# Changing a nanobody against Acinetobacter YrbL

The target is the PhoP regulatory network protein YrbL from an unclassified Acinetobacter.

Target sequence: MYSKSEIAQAELLGSGANRYCVISPRDNSICLKIDLPFERKKTKNWRQSIQRYLSRNFNYFNENFVEWRAAKKLHKLVTHEIALEYIAPIYSLDESELGWILSTELVRNEDGTVAKSLHHHICENSTLSKQQLYKEIDKFCKFLLEYRIPLFDLNSGNMVIQQSSKGMRLYCVDIKSIARGKEIIPISYWSNRLMKKKILRRADRLKQVIKKQG

Starting nanobody, numbered sequentially: QVQLQESGGGLVQAGESLRLSCAASGGTFSAYVMGWFRQAPGKEREFVASINLSLGIDYAMDFVKGRFTISRDNSKNTLYLQMNSLKPEDTAVYYCAAQRPRRLSLRESDVDYWGQGTQVTVSS

Backbone model:
């Protein structure tokens, strides 16, 4: 069980609207996702305010529990071995003084540095090849479609770029949308067409962000 | 290039309260982890309390928990330490510190900017 003092001294990786992430002080290959205090969160609209209320009062709506359930659903669709090529594994969900902590793999580059998000690379005017990024997005989309994975939240903040001597790889590090109450398209012919259309639309949106920003 | 100026120190009697202020200039106030260290005569400087200003997460050592409260005023770029139920053991020079947010809290070796210090003396 992690203590407050351990986490206070852990290396901060970043934060989103409802959670922050640190490098585990016990294992530098692990990322810990931890809830932000309710009173300190920024909300942009009434929908976010309702989501925060629910996430604080009911475990079912808590983002760490949502992502934990998303991992269970993912493993009904693909083996662990296949998922490892595209998605950072989720190891555990544990109670602590800071609430429930989700432990995930911290994706690292071949040189040992932390893999940066696609958002970071876009904002920093990275020298990464846009053509390689589009190719990696296409590979990720093929993976989703082949295994019928309803991961629709394809934004630049949920993806990281791992760099190696073999080139770059795209990994998803936030899979909440698999479980978050967005419609899961059934296996039927009609549902596959809708899923494909939605995934490709979201991928095109992400590619347009890359094209315009740099 | 951040400058930190403490104020509000002085002599008080045990059981009384005191509020320290730390005015920050020369940077973006909300981008830092800020807080307080103290150094008693003949002792090493020790961490007291901090707040990550962008995340709004604060942390304080157990020996002051419940007695000291860290707060901020973003419009004045000022950090406060409210010290209640003061004890003679709290006698020290109190330093304001600021650090880029590598951690949720402060680590002395990682502090980027220090204030000059303000003396707090608690008589019995």
């Amino acid at each position: 069980m992690y203590s407050k003092s351990e986490i206070a001294q852990a290396e901060l990786l970043g934060s989103g609207a409802n959670r922050y992430c640190v490098i585990s002080p016990r294992d530098n290959s692990i990322c810990l996702k931890i809830d932000l205090p309710f009173e300190r969160k920024k909300t942009k609209n009434w929908r976010q305010s309702i989501q925060r209320y629910l996430s604080r009062n009911f475990n079912y709506f808590n983002e760490n529990f949502v992502e934990w359930r998303a991992a269970k659903k993912l493993h009904k669709l693909v083996t662990h071995e296949i998922a490892l090529e595209y998605i950072a594994p989720i190891y555990s969900l544990d109670e602590s003084e800071l609430g429930w902590i989700l432990s995930t793999e911290l994706v690292r580059n071949e040189d040992g540095t932390v893999a940066k998000s696609l958002h970071h690379h876009i904002c920093e005017n990275s020298t990464l090849s846009k053509q390689q990024l589009y190719k990696e997005i296409d590979k990720f989309c093929k993976f989703l479609l082949e295994y019928r994975i309803p991961l629709f939240d394809l934004n630049s903040g949920n993806m990281v770029i791992q760099q190696s001597s073999k080139g770059m790889r795209l990994y998803c590090v936030d899979i909440k949308s698999i479980a978050r109450g967005k419609e899961i398209i059934p296996i039927s012919y009609w549902s596959n067409r809708l899923m494909k259309k939605k995934i490709l639309r979201r991928a095109d949106r992400l590619k347009q962000v890359i094209k315009k920003q740099g | 290039q951040v400058q930190l100026q403490e104020s509000g120190g002085g002599l008080v009697q045990a059981g009384e309260s005191l509020r320290l202020s730390c005015a920050a200039s020369g940077g973006t106030f909300s981008a830092y982890v800020m807080g307080w260290f103290r150094q008693a005569p003949g002792k090493e400087r020790e961490f007291v309390a901090s707040i990550n200003l962008s995340l709004g997460i604060d942390y304080a050592m157990d020996f002051v928990k419940g007695r000291f409260t860290i707060s901020r005023d973003n419009s004045k770029n000022t950090l406060y330490l409210q010290m209640n139920s003061l004890k003679p053991e709290d006698t020290a020079v109190y330093y304001c510190a600021a650090q880029r947010p590598r951690r949720l809290s402060l680590r002395e070796s990682d502090v980027d900017y220090w204030g000059q210090g303000t003396q707090v003396t608690v008589s019995s």

All structures and outcomes here are computed, not measured.

## 1. Arg102Gly and Asp110Ser

In the binder's CDR3, Arg102 forms a backbone hydrogen bond with target Leu12, while Asp110 has no steady contact. The predicted effect on binding is strongly unfavorable, so the starting design remains the baseline. No reliable pose emerges. Glycine may loosen the loop, but either change could be responsible.

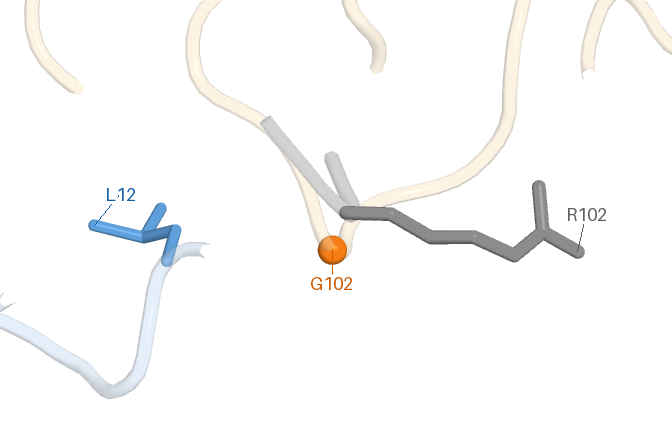
Arg102Gly beside Leu12, with the old side chain gray, the new one orange and target residues blue. Here and below, any dashes link polar atoms that lie close in one sampled model; the description keeps to bonds found in a majority of the models.

## 2. Tyr59Arg and Ser105Gly

Tyr59 in CDR2 rests against target Ser5 and Ala8; Ser105 in CDR3 touches Ala8 and shares a backbone hydrogen bond with it. Modelled with the target, this variant seems a much weaker binder. Its placement is uncertain, perhaps because both changes disturb the fit against one target helix.

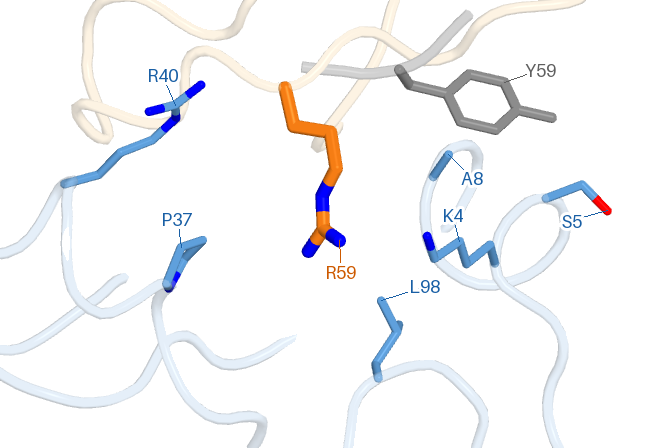
Tyr59Arg, overlaid on the baseline pose, near target Lys4, Ser5 and Ala8.

## 3. Ile57Phe and Ser105Ala

Ile57 in CDR2 contacts target Tyr20 and Pro37, and Ser105 sits against target Ala8. The prediction is that binding goes up, making this the baseline.

Phe57 reaches a different patch, target Lys4, Ala8 and Leu98, while Ala105 keeps serine's contacts. Binder Leu55 gains target Tyr20, and binder Asp58 gains a backbone hydrogen bond to Lys4. The ring may fill space better, and alanine may suit its nonpolar neighbor, but their contributions cannot be separated.

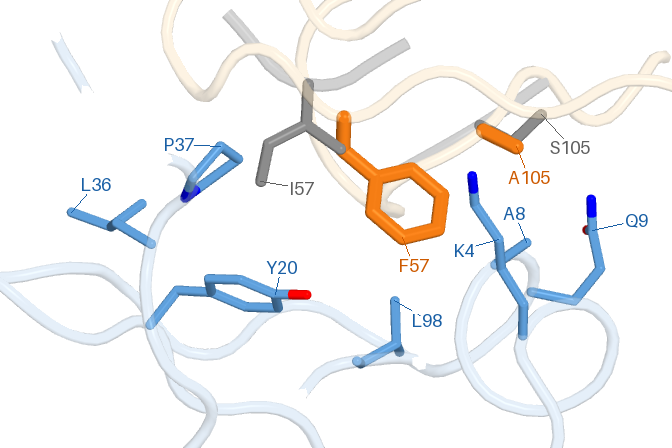
Ile57Phe and Ser105Ala among target Lys4, Ala8, Tyr20, Pro37 and Leu98.

## 4. Leu55Phe and Gly56Asp

In CDR2, Leu55 nestles against target Leu12, Tyr20 and Leu36, while Gly56 grazes target Pro37. Relative to the baseline, the pair is predicted to be detrimental. Phe55 adds target Ser15, and Asp56 meets Pro37 but lies near the target's negative Glu39. Crowding or repulsion could outweigh the added contact.

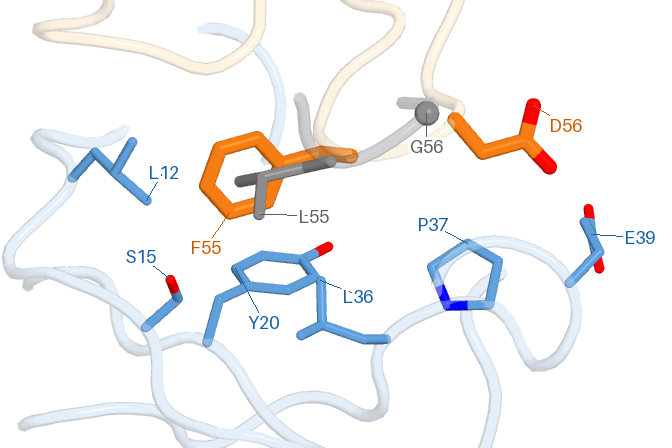
Leu55Phe and Gly56Asp near target Leu12, Ser15, Tyr20, Leu36, Pro37 and Glu39.

## 5. Leu55Arg

Leu55 again starts against target Leu12, Tyr20 and Leu36. Bearing arginine, the binder is expected to bind far less strongly. Arg55 touches the same residues, but binder Leu104 loses its backbone hydrogen bond with target Ala8 while gaining contact with Leu12. This hydrophobic patch probably accommodates a charge poorly.

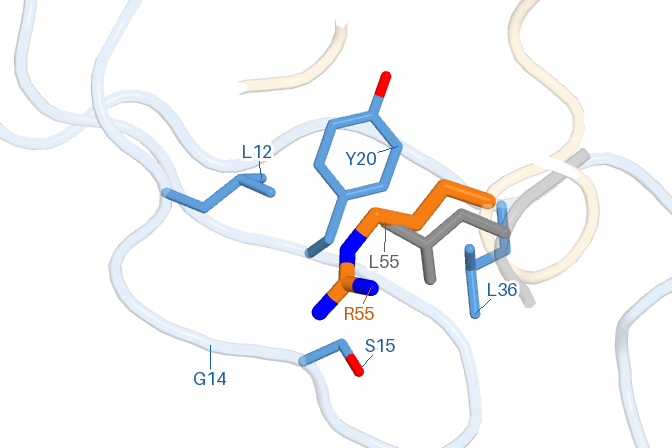
Leu55Arg beside target Leu12, Tyr20 and Leu36.

## 6. Pro101Leu

Pro101 in CDR3 only brushes target Leu12. The computed effect on binding is unfavorable. Leucine makes fuller contact with Leu12, so contacts do not explain the result; proline's rigidity may help shape the loop.

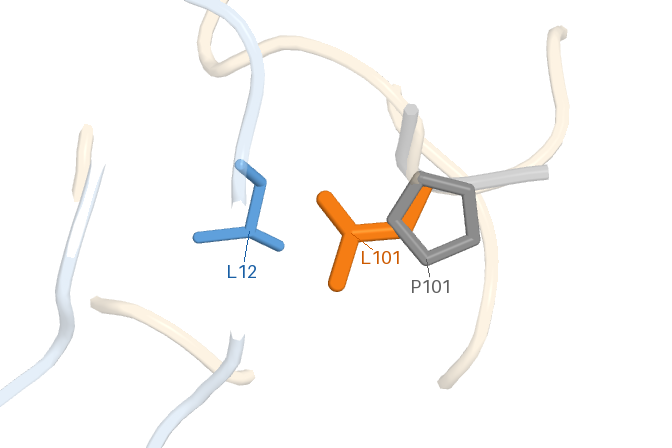
Pro101Leu next to target Leu12.

## 7. Ala31Ser and Gly56Asp

Ala31 in CDR1 has no lasting target contact, and Gly56 skims target Pro37. In the model, this variant appears to bind more strongly, and it becomes the baseline. Ser31 also makes no steady contact, and Asp56 sits near the like-charged target Glu39, leaving the gain unexplained. Since Asp56 is tolerated here, Phe55 becomes the likelier cause of the loss in step 4.

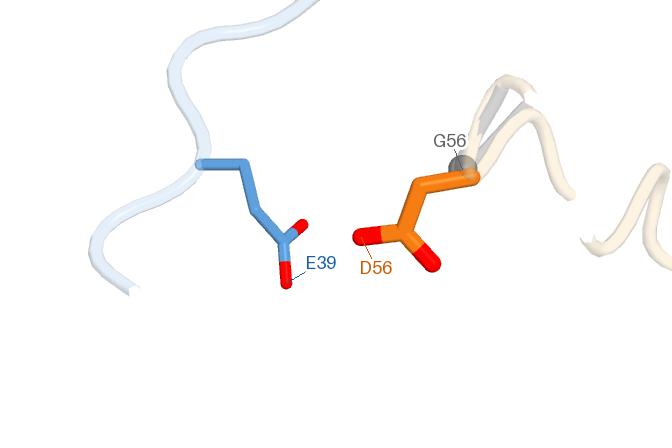
Gly56Asp near target Glu39.

## 8. Tyr59Val

Tyr59 now lies across target Lys4, Ser5 and Ala8. The prediction for valine is that binding goes down. Val59 only just reaches Ala8, suggesting it is too short to cover the helix as the ring does.

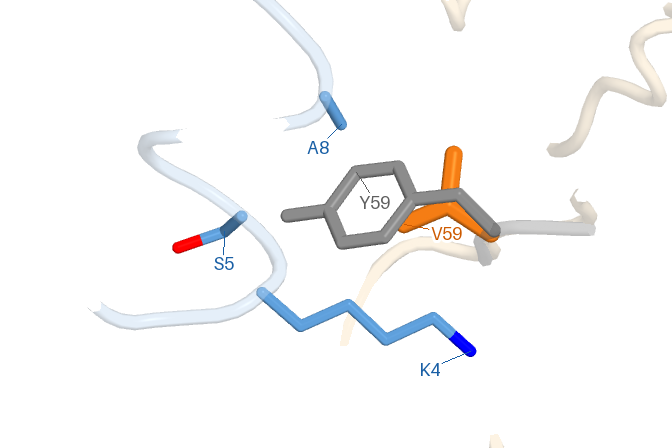
Tyr59Val beside target Lys4, Ser5 and Ala8.

## 9. Ala105Val

Ala105 touches target Ala8, and their backbones are hydrogen bonded. Valine is predicted to be highly detrimental relative to the baseline. It keeps the touch but loses the bond. Target Gln9 also loses its packing with binder Arg103 and its hydrogen bonds with binder Leu106 and Arg107. A branched side chain probably wedges the loop away from the helix.

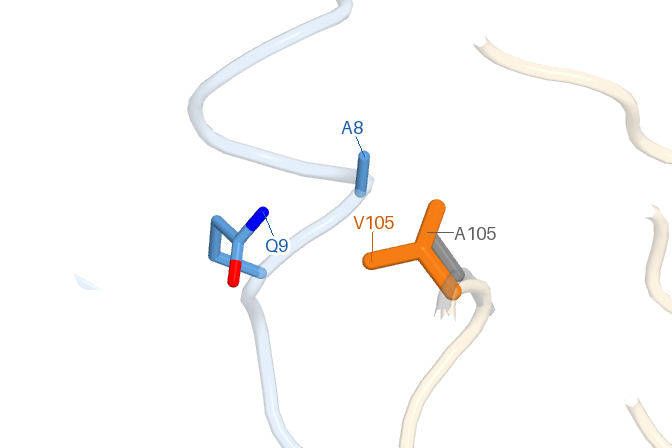
Ala105Val against target Ala8 and Gln9.

## 10. Phe57Val

Phe57 contacts target Lys4, Ala8 and Leu98. With valine, the binder is expected to hold the target much less tightly. Val57 reaches only target Pro37. Binder Tyr59 gains a hydrogen bond to Ser5, but binder Asp58 loses its bond to Lys4, Leu55 loses target Leu12, and Leu104 loses target Ile7. The ring seems to seat its neighbors too, which supports a role for it in step 3.

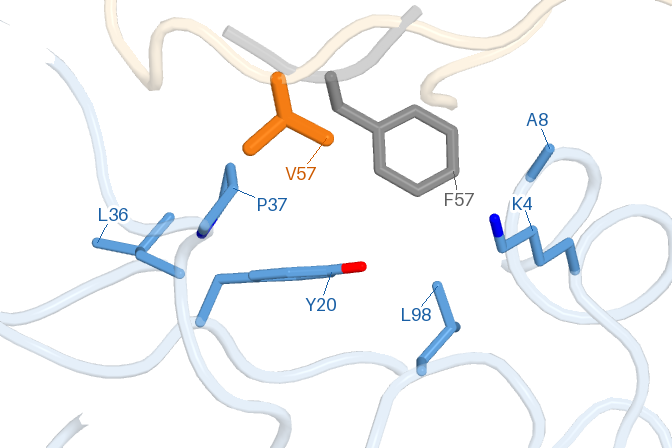
Phe57Val among target Lys4, Ala8, Pro37 and Leu98.

## 11. Leu55Ser

Leu55 covers target Leu12, Tyr20 and Leu36. Serine's predicted effect on binding is very unfavorable. Ser55 makes no steady contact, and binder Arg107 loses its hydrogen bond to target Gln9. A small polar side chain presumably leaves the hydrophobic patch unfilled.

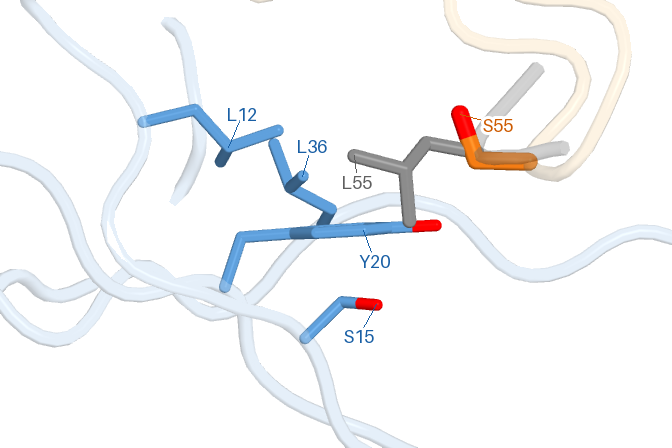
Leu55Ser facing target Leu12, Tyr20 and Leu36.

## 12. Leu55Phe and Arg102Lys

Leu55 occupies that same patch, while Arg102 bonds to target Leu12 through the backbone. The modelled complex suggests a far weaker binder. Lys102 keeps the bond, Phe55 adds target Ser15, and binder Asp56 picks up target Pro37, so the contacts offer no clear explanation. Both variants containing Phe55 fare worse, hinting at a poor fit, though lysine may contribute.

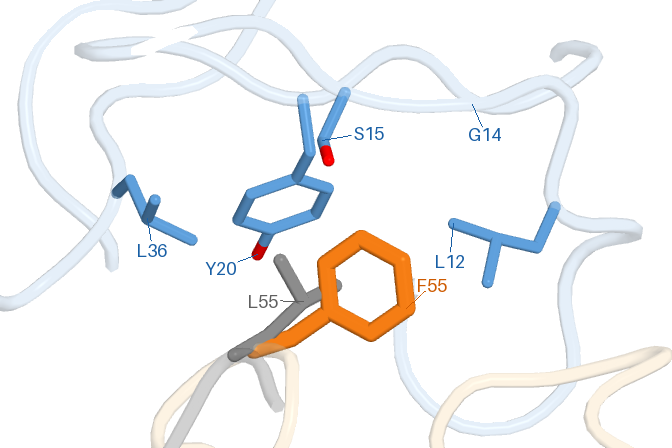
Leu55Phe among target Leu12, Ser15, Tyr20 and Leu36.

## 13. Phe57Val and Leu104Phe

Phe57 meets target Lys4, Ala8 and Leu98. Leu104 in CDR3 fits against target Ile7, Ala8 and Tyr20, with a backbone hydrogen bond to Ala8. Predicted binding is sharply down, and the model finds no dependable pose. Val57 is already damaging alone, so this says little about Phe104.

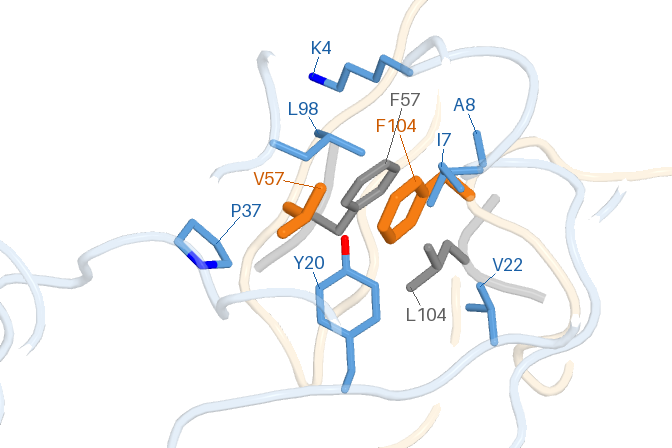
Leu104Phe and Phe57Val, overlaid on the baseline pose, near target Lys4, Ile7, Ala8, Tyr20 and Leu98.

## 14. Arg102Asp and Leu106Phe

These CDR3 residues hydrogen bond through their backbones, Arg102 to target Leu12 and Leu106 to target Gln9. Against the baseline, the pair is predicted to be very harmful to binding. The complex has no trustworthy arrangement. Charge reversal or added bulk might distort the loop that presents those bonds.

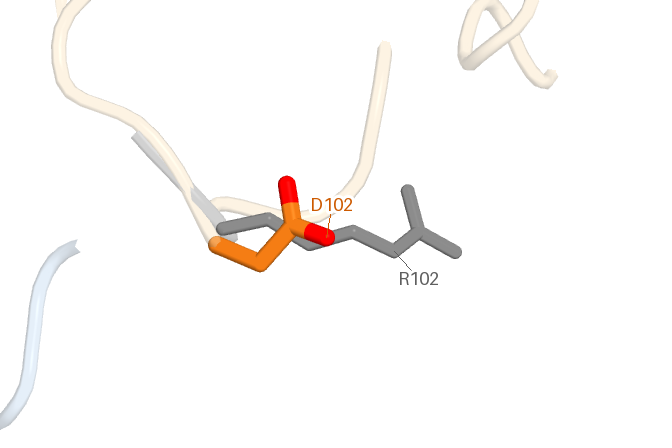
Arg102Asp, with no target residue close enough to draw.

## 15. Tyr59Asn and Leu104Phe

Tyr59 spans target Lys4, Ser5 and Ala8, and Leu104 lies against target Ile7, Ala8 and Tyr20. Carrying both changes, the binder is expected to bind far more weakly. Its position is again unresolved. Asparagine may cover too little of the helix, or phenylalanine may overfill leucine's space.

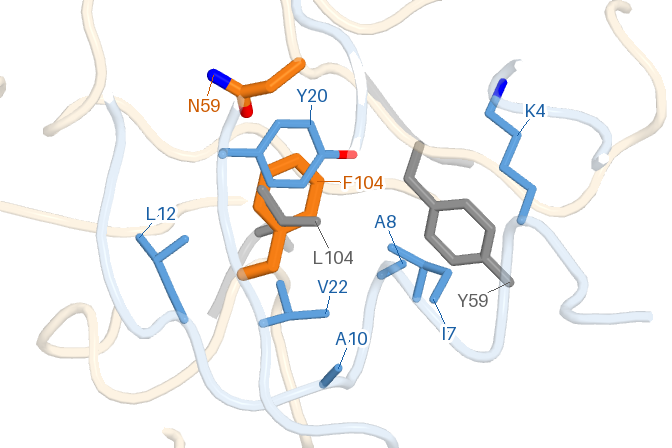
Leu104Phe and Tyr59Asn near target Lys4, Ile7, Ala8 and Tyr20.

## 16. Asp110Glu

Asp110 in CDR3 has no consistent contact with the target. The computed effect on binding is favorable, and this variant becomes the baseline. Glu110 keeps the negative charge and likewise makes no steady contact. Any benefit is presumably indirect, perhaps through loop shape.

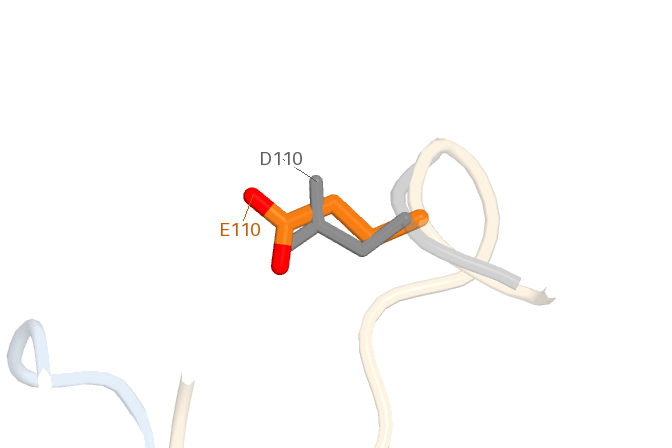
Asp110Glu, with no target residue near enough to show.

## 17. Arg103Val

Arg103 in CDR3 leans on target Gln9 and hydrogen bonds to its backbone. As modelled, the valine variant seems a weaker binder. Val103 touches Gln9 and target Ala10, and binder Leu104 gains target Val22. However, valine's side chain cannot hydrogen bond, and binder Leu106 also loses its bond to Gln9. The extra packing apparently does not compensate.

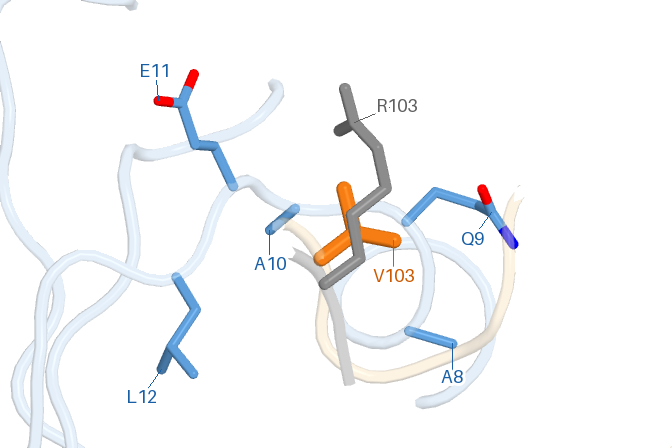
Arg103Val beside target Gln9 and Ala10.

## What this target wants

The best design is the baseline from step 16, carrying Ala31Ser, Gly56Asp, Ile57Phe, Ser105Ala and Asp110Glu. It is predicted to bind far better than the start, with a confidently modelled interface.

Final sequence: QVQLQESGGGLVQAGESLRLSCAASGGTFSSYVMGWFRQAPGKEREFVASINLSLDFDYAMDFVKGRFTISRDNSKNTLYLQMNSLKPEDTAVYYCAAQRPRRLALRESEVDYWGQGTQVTVSS

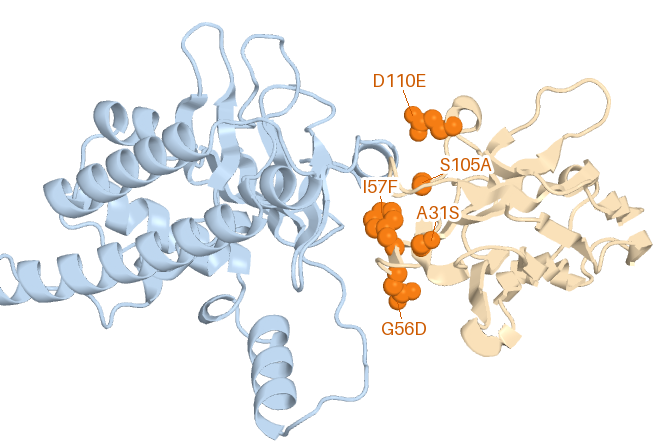
The final complex, with the target pale blue, the binder pale orange and side chains that differ from the start as orange spheres.

In CDR2, the predictions favor leucine at 55 for target Leu12, Tyr20 and Leu36, and aromatic rings at 57 and 59 against the helix bearing target Lys4 and Ala8. Between those rings, binder Asp58 bonds to Lys4 through its backbone.

In CDR3, they favor preserving the hydrogen bonds from binder residues 102 to 107 to target Ala8, Gln9 and Leu12. That means proline at 101, arginine at 103 and a small residue such as alanine at 105. Arg102, Leu104 and Leu106 also seem worth keeping, although they are only ever changed in pairs with other positions. Ser31, Asp56 and Glu110 come with predicted gains that contacts do not explain.

The predictions argue against charged, small polar and probably aromatic side chains at 55, shrinking the rings at 57 and 59, branching at 105, and trading hydrogen bonds to target Gln9 for extra packing.